The target is a DUF2442 domain-containing protein from Bacteroidota.

Target sequence: MSTLDKTSDNKIINKRSKDPFDRLIFEKGLRATEIMVNKKLRTMVVLLNNGIVIKVPIDLYNGLKNATQEQLNKWELISGGVGIHWKSLNEDLSLKGLIKESVMASALNRLEGKTKGELSIF

Starting minibinder sequence: MSEEAEEVLRRVKRLLEEVARENPRLRGLLAEVEEIIRRHMRDGDLDVVIDMLRWFIRRYGNSPRIRREGRRIIARLERMRRRERRR

Structure prediction before any mutation:
């Protein structure tokens, strides 16, 4: 799966997008502000400027899943937190993509939690 | 969970709260870090806990007190881990 959001790298905010995540980011100013990414946890935790925390599995991103912890620590925010860049890994992740993956991961976790201990599903 | 593990968790909580008080914008992130540490302490995953505390000290260990307390907690965890491996 591509981790690129080509429209976010070189474009001014889309003022008329109907995508509700674009509205949150480009009209309402939602931004990533701090990251904790951990190889042993296989997880990235992203703090947003409204206080919300999202979690995303790093295995979804080929550039991240095999990186060393030292490489993972060298992240920087793009455009004030619209995206995240790892220079040593040549990996860019958009905040929009991270939010969508976090929602998907959370939804799957709740469904598996309702079956509670019966199956291990990848 | 052992009484030693509970003591470590109390020390971790105090350390994270100190940083959160000085950096209120980080409160949500540090609360999540604490929950992750608590979960892995309960499960005996000391490698993860040590790694997260090392990350914390590197990122937020701006004062000698925070660095010193963090390293003392890590040293305690390393002793606990060695004891588990010798069984």
């Amino acid at each position: 799966m591509s981790t690129l959001d080509k429209t976010s790298d070189n474009k001014i905010i889309n003022k008329r997008s109907k995508d509700p995540f674009d509205r949150l980011i480009f009209e309402k100013g939602l931004r990533a502000t701090e990251i904790m990414v951990n190889k042993k946890l296989r997880t990235m935790v992203v703090l947003l400027n409204n206080g919300i925390v999202i979690k995303v599995p790093i295995d979804l991103y080929n550039g991240l899943k095999n990186a060393t912890q030292e490489q993972l620590n060298k992240w920087e925010l793009i455009s004030g937190g619209v995206g995240i860049h790892w220079k040593s890994l040549n990996e860019d992740l958009s905040l929009k993509g991270l939010i969508k993956e976090s929602v998907m991961a959370s939804a799957l976790n709740r469904l598996e939690g309702k079956t509670k201990g019966e199956l291990s599903i990848f | 969970m052992s009484e030693e593990a509970e003591e470590v968790l109390r020390r971790v909580k105090r350390l994270l709260e100190e940083v959160a008080r000085e950096n209120p914008r980080l409160r949500g992130l540090l609360a999540e870090v604490e929950e992750i540490i608590r979960r892995h302490m309960r499960d005996g995953d000391l490698d993860v806990v040590i790694d997260m505390l090392r990350w914390f000290i590197r990122r937020y260990g701006n004062s000698p007190r925070i660095r010193r307390e963090g390293r003392r907690i890590i040293a305690r965890l390393e002793r606990m881990r060695r004891r588990e491996r010798r069984r």

All structures and binding outcomes here are computed predictions, and none comes from an experiment.

The first design swaps binder Gly28 to Ser in helix 2 and Asp47 to Glu in helix 3. It ranks higher than the start. Gly28 only grazes target Val53, whereas the serine hydrogen-bonds to the backbone of target Gly51. The longer Glu47 rests against target Lys40, which the aspartate hardly reaches. Either swap could supply the gain, and both enter the working design.

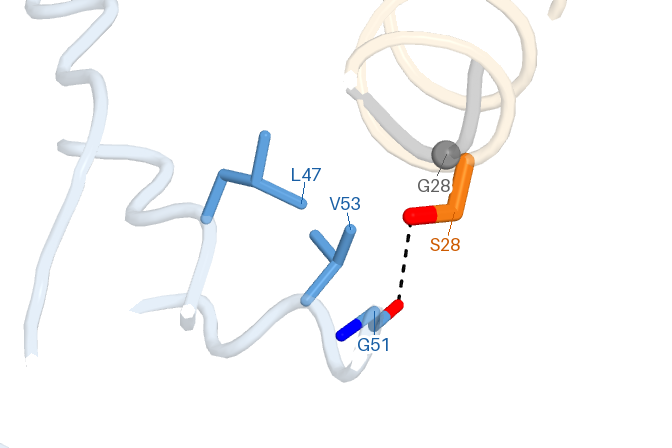
Gly28 to Ser near target Leu47, Gly51 and Val53, with the old side chain gray, the new one orange and target residues blue. The close-ups each come from a single predicted structure, whose polar contacts are dashed; a bond that most other predictions lack is treated as absent in the text.

Next, binder Val33 goes to Leu in helix 2, and predicted affinity increases. The valine has no consistent partner, but the leucine meets target Met36. Its extra reach probably buries more nonpolar surface. Leu33 is kept.

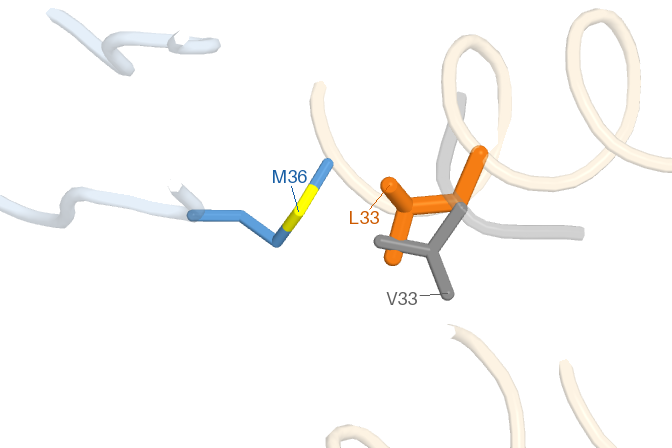
Val33 to Leu beside target Met36.

Swapping binder Ile36 to Tyr, also in helix 2, is predicted to be very damaging. The isoleucine lies against target Leu41, and with tyrosine the binder cannot be placed reliably. A large ring with a hydroxyl may fit this nonpolar contact poorly. Ile36 stays.

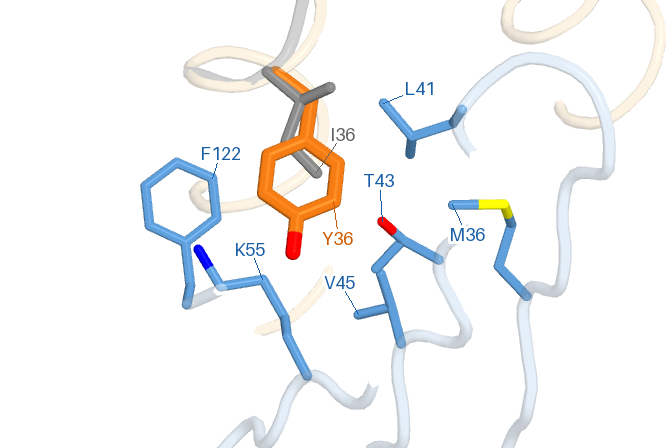
Ile36 to Tyr, overlaid on the earlier pose near target Met36, Leu41, Val45 and Lys55.

With binder Glu47 changed to Gln, the design ranks far lower. In the working design's model, the glutamate forms a salt bridge with target Lys40, while the variant has no dependable binding arrangement. Glutamine is similar in size but neutral, so the lost charge is a likely cause. The glutamate remains.

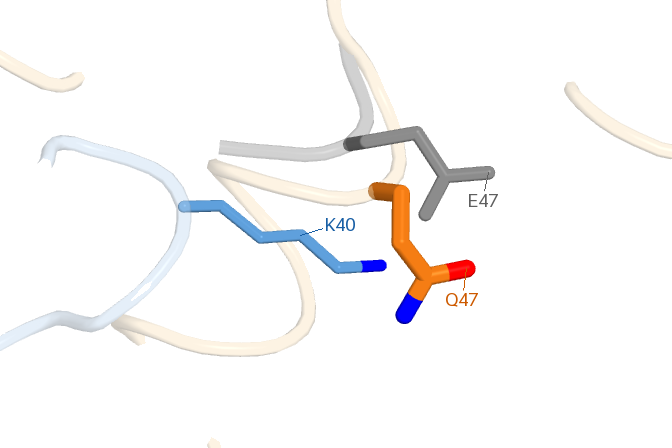
Glu47 to Gln beside target Lys40.

The next design pairs binder Leu26 to Gly in helix 2 with Tyr60 to Met in helix 3. It is expected to be a much weaker binder. Position 26 loses its light touch on target Leu47, and Met60 lies against target Glu34 without the tyrosine's hydrogen bond. Binder Ser28 also loses its backbone hydrogen bond, although some contacts appear elsewhere. Lost polar anchoring and glycine's tendency to loosen helices could both contribute. Neither swap is kept.

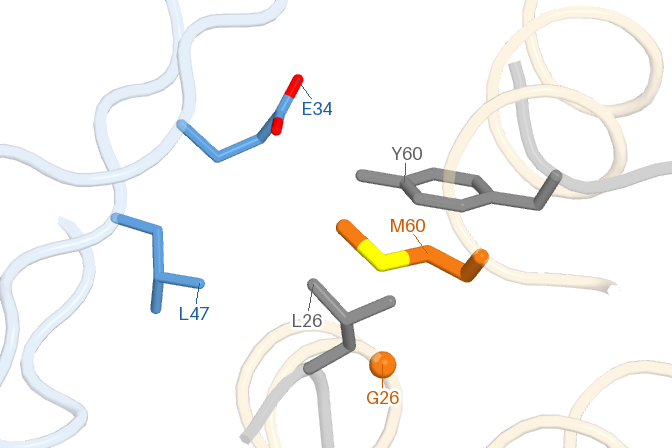
Tyr60 to Met and Leu26 to Gly, with target Glu34 and Leu47.

Binder Ile36 to Val is predicted to weaken binding sharply. No trustworthy complex emerges, so there are no new contacts to compare. Valine keeps the branching but is a carbon shorter, which suggests that the contact with target Leu41 needs a close fit. The working design is unchanged.

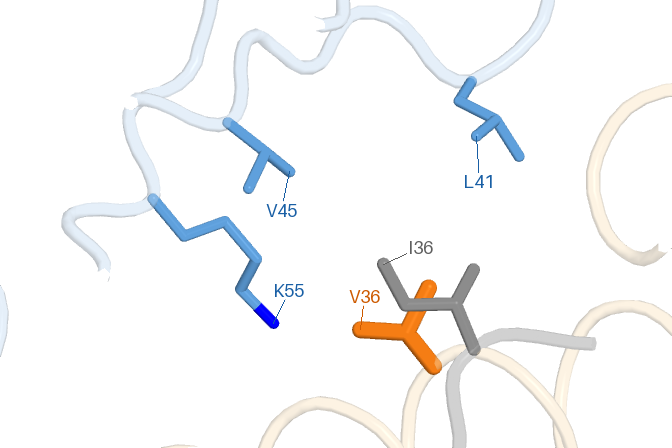
Ile36 to Val near target Leu41, Val45 and Lys55.

When binder Leu29 in helix 2 becomes Tyr, predicted affinity decreases steeply. The leucine sits against target Glu34 and Leu47, but the variant's placement is uncertain. One possibility is that the hydroxyl would be buried against the target's strands without a hydrogen-bond partner. The swap is dropped.

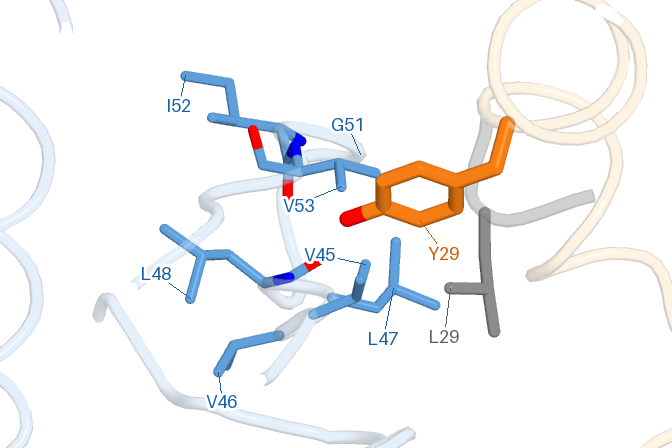
Leu29 to Tyr, overlaid on the earlier pose near target Val45, Leu47, Gly51 and Val53.

Binder His40 to Leu in helix 2, together with Tyr60 to Leu, ranks far lower. His40 ordinarily leans on target Leu41, and Tyr60 hydrogen-bonds to target Glu34. The variant yields no reliable complex. Leucine cannot supply that hydrogen bond, but the histidine's loss may matter too. Both original residues stay.

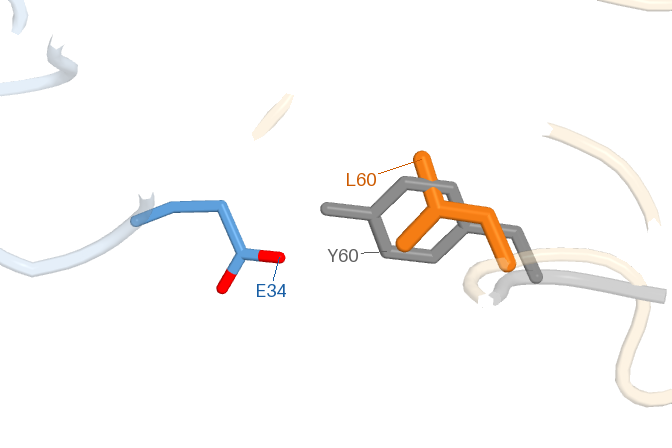
Tyr60 to Leu, overlaid on the earlier pose beside target Glu34.

Changing binder Leu29 to Phe is predicted to strengthen binding greatly. The ring keeps the leucine's contacts with target Glu34 and Leu47 and extends to Ile35 and Val45. Binder Leu26, Leu33 and Met52 also gain contacts, with target Glu34, Val45 and Met36 respectively. The ring appears to fill this largely nonpolar patch better, and the contrast with tyrosine points to the hydroxyl as that swap's problem. Phe29 joins the working design.

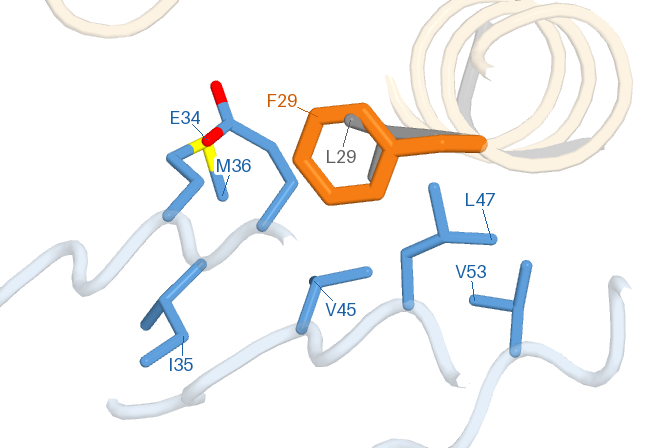
Leu29 to Phe among target Glu34, Ile35, Met36, Val45 and Leu47.

Binder Glu32 to Leu in helix 2 comes with Arg58 to Leu in helix 3, and predicted affinity decreases substantially. Leu32 touches target Val45 and Val53 but gives up the glutamate's salt bridge to Lys55. Position 58 loses a marginal contact with target Asn73. Binder Leu33 loses target Val45 and binder Met52 loses target Met36, which binder Phe29 now reaches. The packing seems to shift, but the cost cannot be assigned to either swap, and both are discarded.

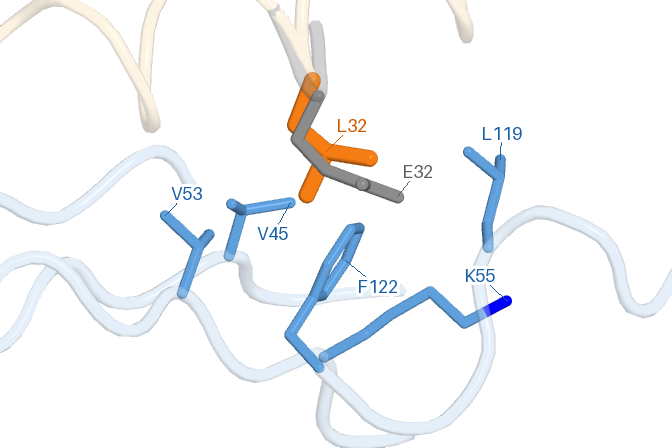
Glu32 to Leu near target Val45, Val53 and Lys55.

On its own, binder Glu32 to Ser is predicted to be tolerated, with essentially no change in rank. Serine still meets target Val53 but loses Lys55. The salt bridge therefore seems dispensable, and its loss alone is unlikely to explain the previous result. The working design retains Glu32.

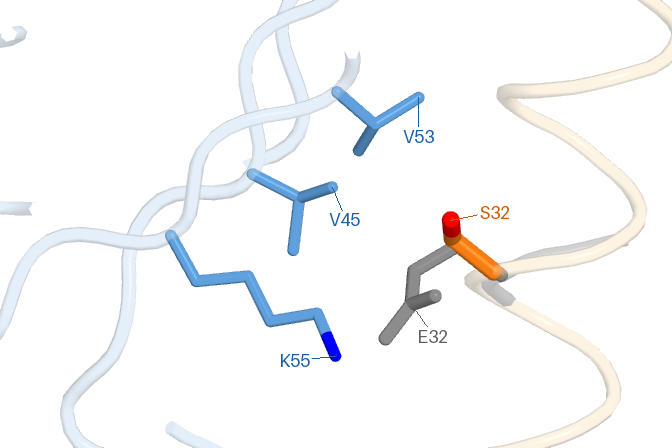
Glu32 to Ser near target Val45, Val53 and Lys55.

Swapping binder Arg59 to Glu in helix 3 gives a design expected to be a far weaker binder. The arginine forms a salt bridge with target Glu34 and lies against Trp75, while the glutamate holds neither. Charge reversal probably turns attraction into repulsion. Binder Arg25 picks up a salt bridge to target Glu34, apparently without making up the loss. Arg59 stays.

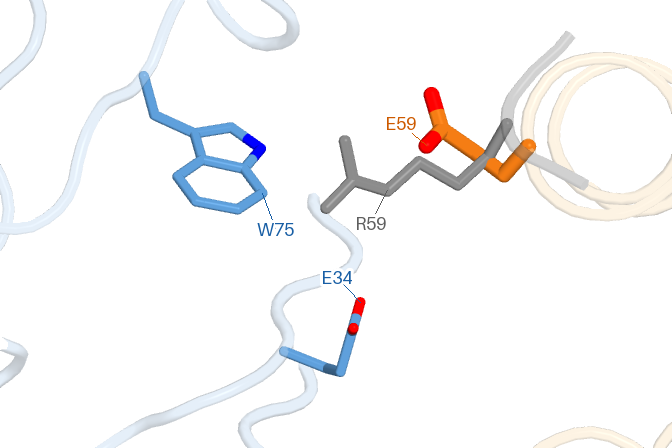
Arg59 to Glu with target Glu34 and Trp75.

Binder Ile36 to Ala ranks much lower. Again the binder finds no convincing placement, and a lone methyl group probably cannot cover target Leu41. With both larger and smaller replacements faring badly, isoleucine's particular shape seems important, and it is retained.

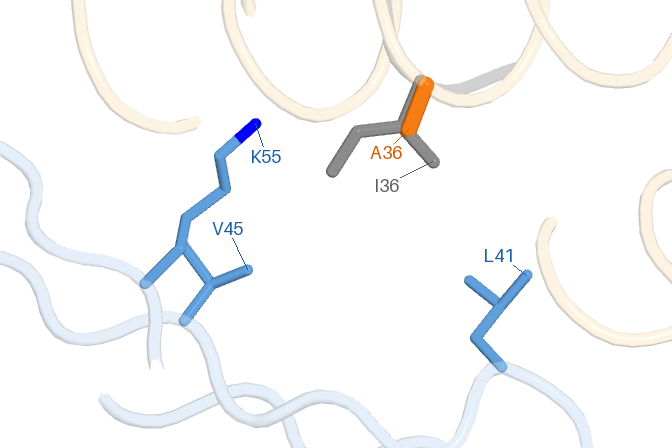
Ile36 to Ala near target Leu41, Val45 and Lys55.

Combining binder Leu26 to Phe with Glu47 to Ile is predicted to be strongly damaging. Phe26 keeps target Glu34 and adds Leu47, while binder position 47 only brushes target Lys40 before and after. These contacts do not explain the drop. Losing the negative charge would fit the glutamine result, though the new ring could also be responsible. Neither swap carries forward.

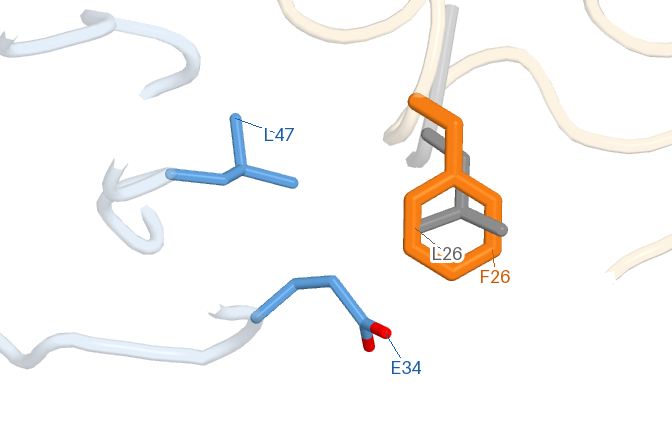
Leu26 to Phe beside target Glu34 and Leu47.

Binder Glu32 to Ala plus Val48 to Ala in helix 3 is predicted to weaken binding. Ala32 only skims target Val53 and Lys55, and Ala48 keeps little of the valine's contact with target Lys40 and Leu41. Since serine is tolerated at position 32, trimming Val48 is the likelier cause, though it is not tested alone. The pair is set aside.

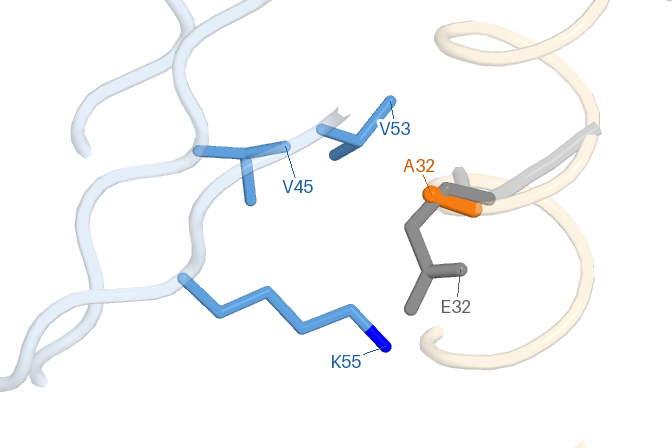
Glu32 to Ala near target Val45, Val53 and Lys55.

With binder Arg25 swapped to Met in helix 2, predicted affinity holds about steady. Both side chains make only glancing contact with target Leu47, so this position seems peripheral in the working design. Arg25 stays.

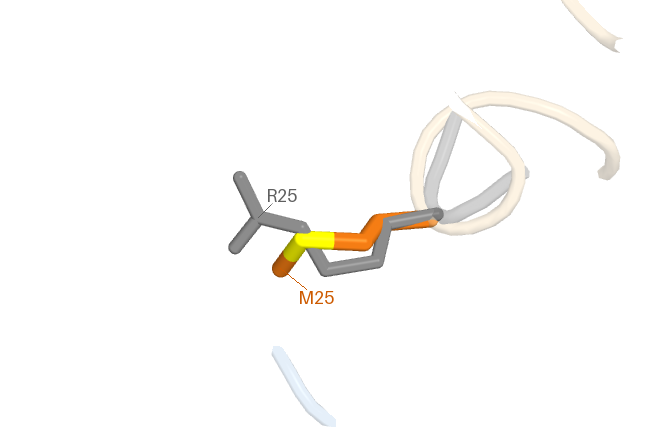
Arg25 to Met, with no target residue close enough to draw.

The best design overall carries Gly28 to Ser, Leu29 to Phe, Val33 to Leu and Asp47 to Glu. It ranks far higher than the start, and its interface is predicted with confidence.

Final sequence: MSEEAEEVLRRVKRLLEEVARENPRLRSFLAELEEIIRRHMRDGDLEVVIDMLRWFIRRYGNSPRIRREGRRIIARLERMRRRERRR

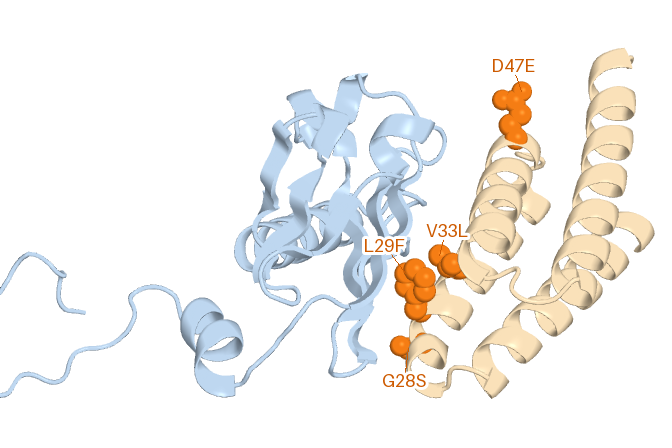
The final complex, with the target pale blue, the binder pale orange and side chains that differ from the start as orange spheres.

The predictions favor a binder that covers the target's nonpolar strand surface with closely fitted side chains. On helix 2, that means phenylalanine at 29 against target Ile35, Val45 and Leu47, leucine at 33 against target Met36 and Val45, and isoleucine at 36 against target Leu41. Binder Val48 also appears useful beside target Leu41. Binder Met52 and Trp55 lie against target Met36, though neither is varied.

Around this core, the predictions favor complementary polar groups. Target Glu34 takes a positive charge from binder Arg59 and a hydrogen bond from binder Tyr60. Target Lys40 suits acidic neighbors, with binder Glu47 nearby and binder Asp51 forming the salt bridge in the final model. Binder Ser28 bonds to the backbone of target Gly51. The evidence for Ser28 and Tyr60 comes only from paired swaps.

Binder positions 25 and 32 allow some freedom, accepting methionine and serine respectively. The predictions argue against tyrosine at 29, a larger or smaller side chain at 36, removing the charge at 47 and placing an acid at 59.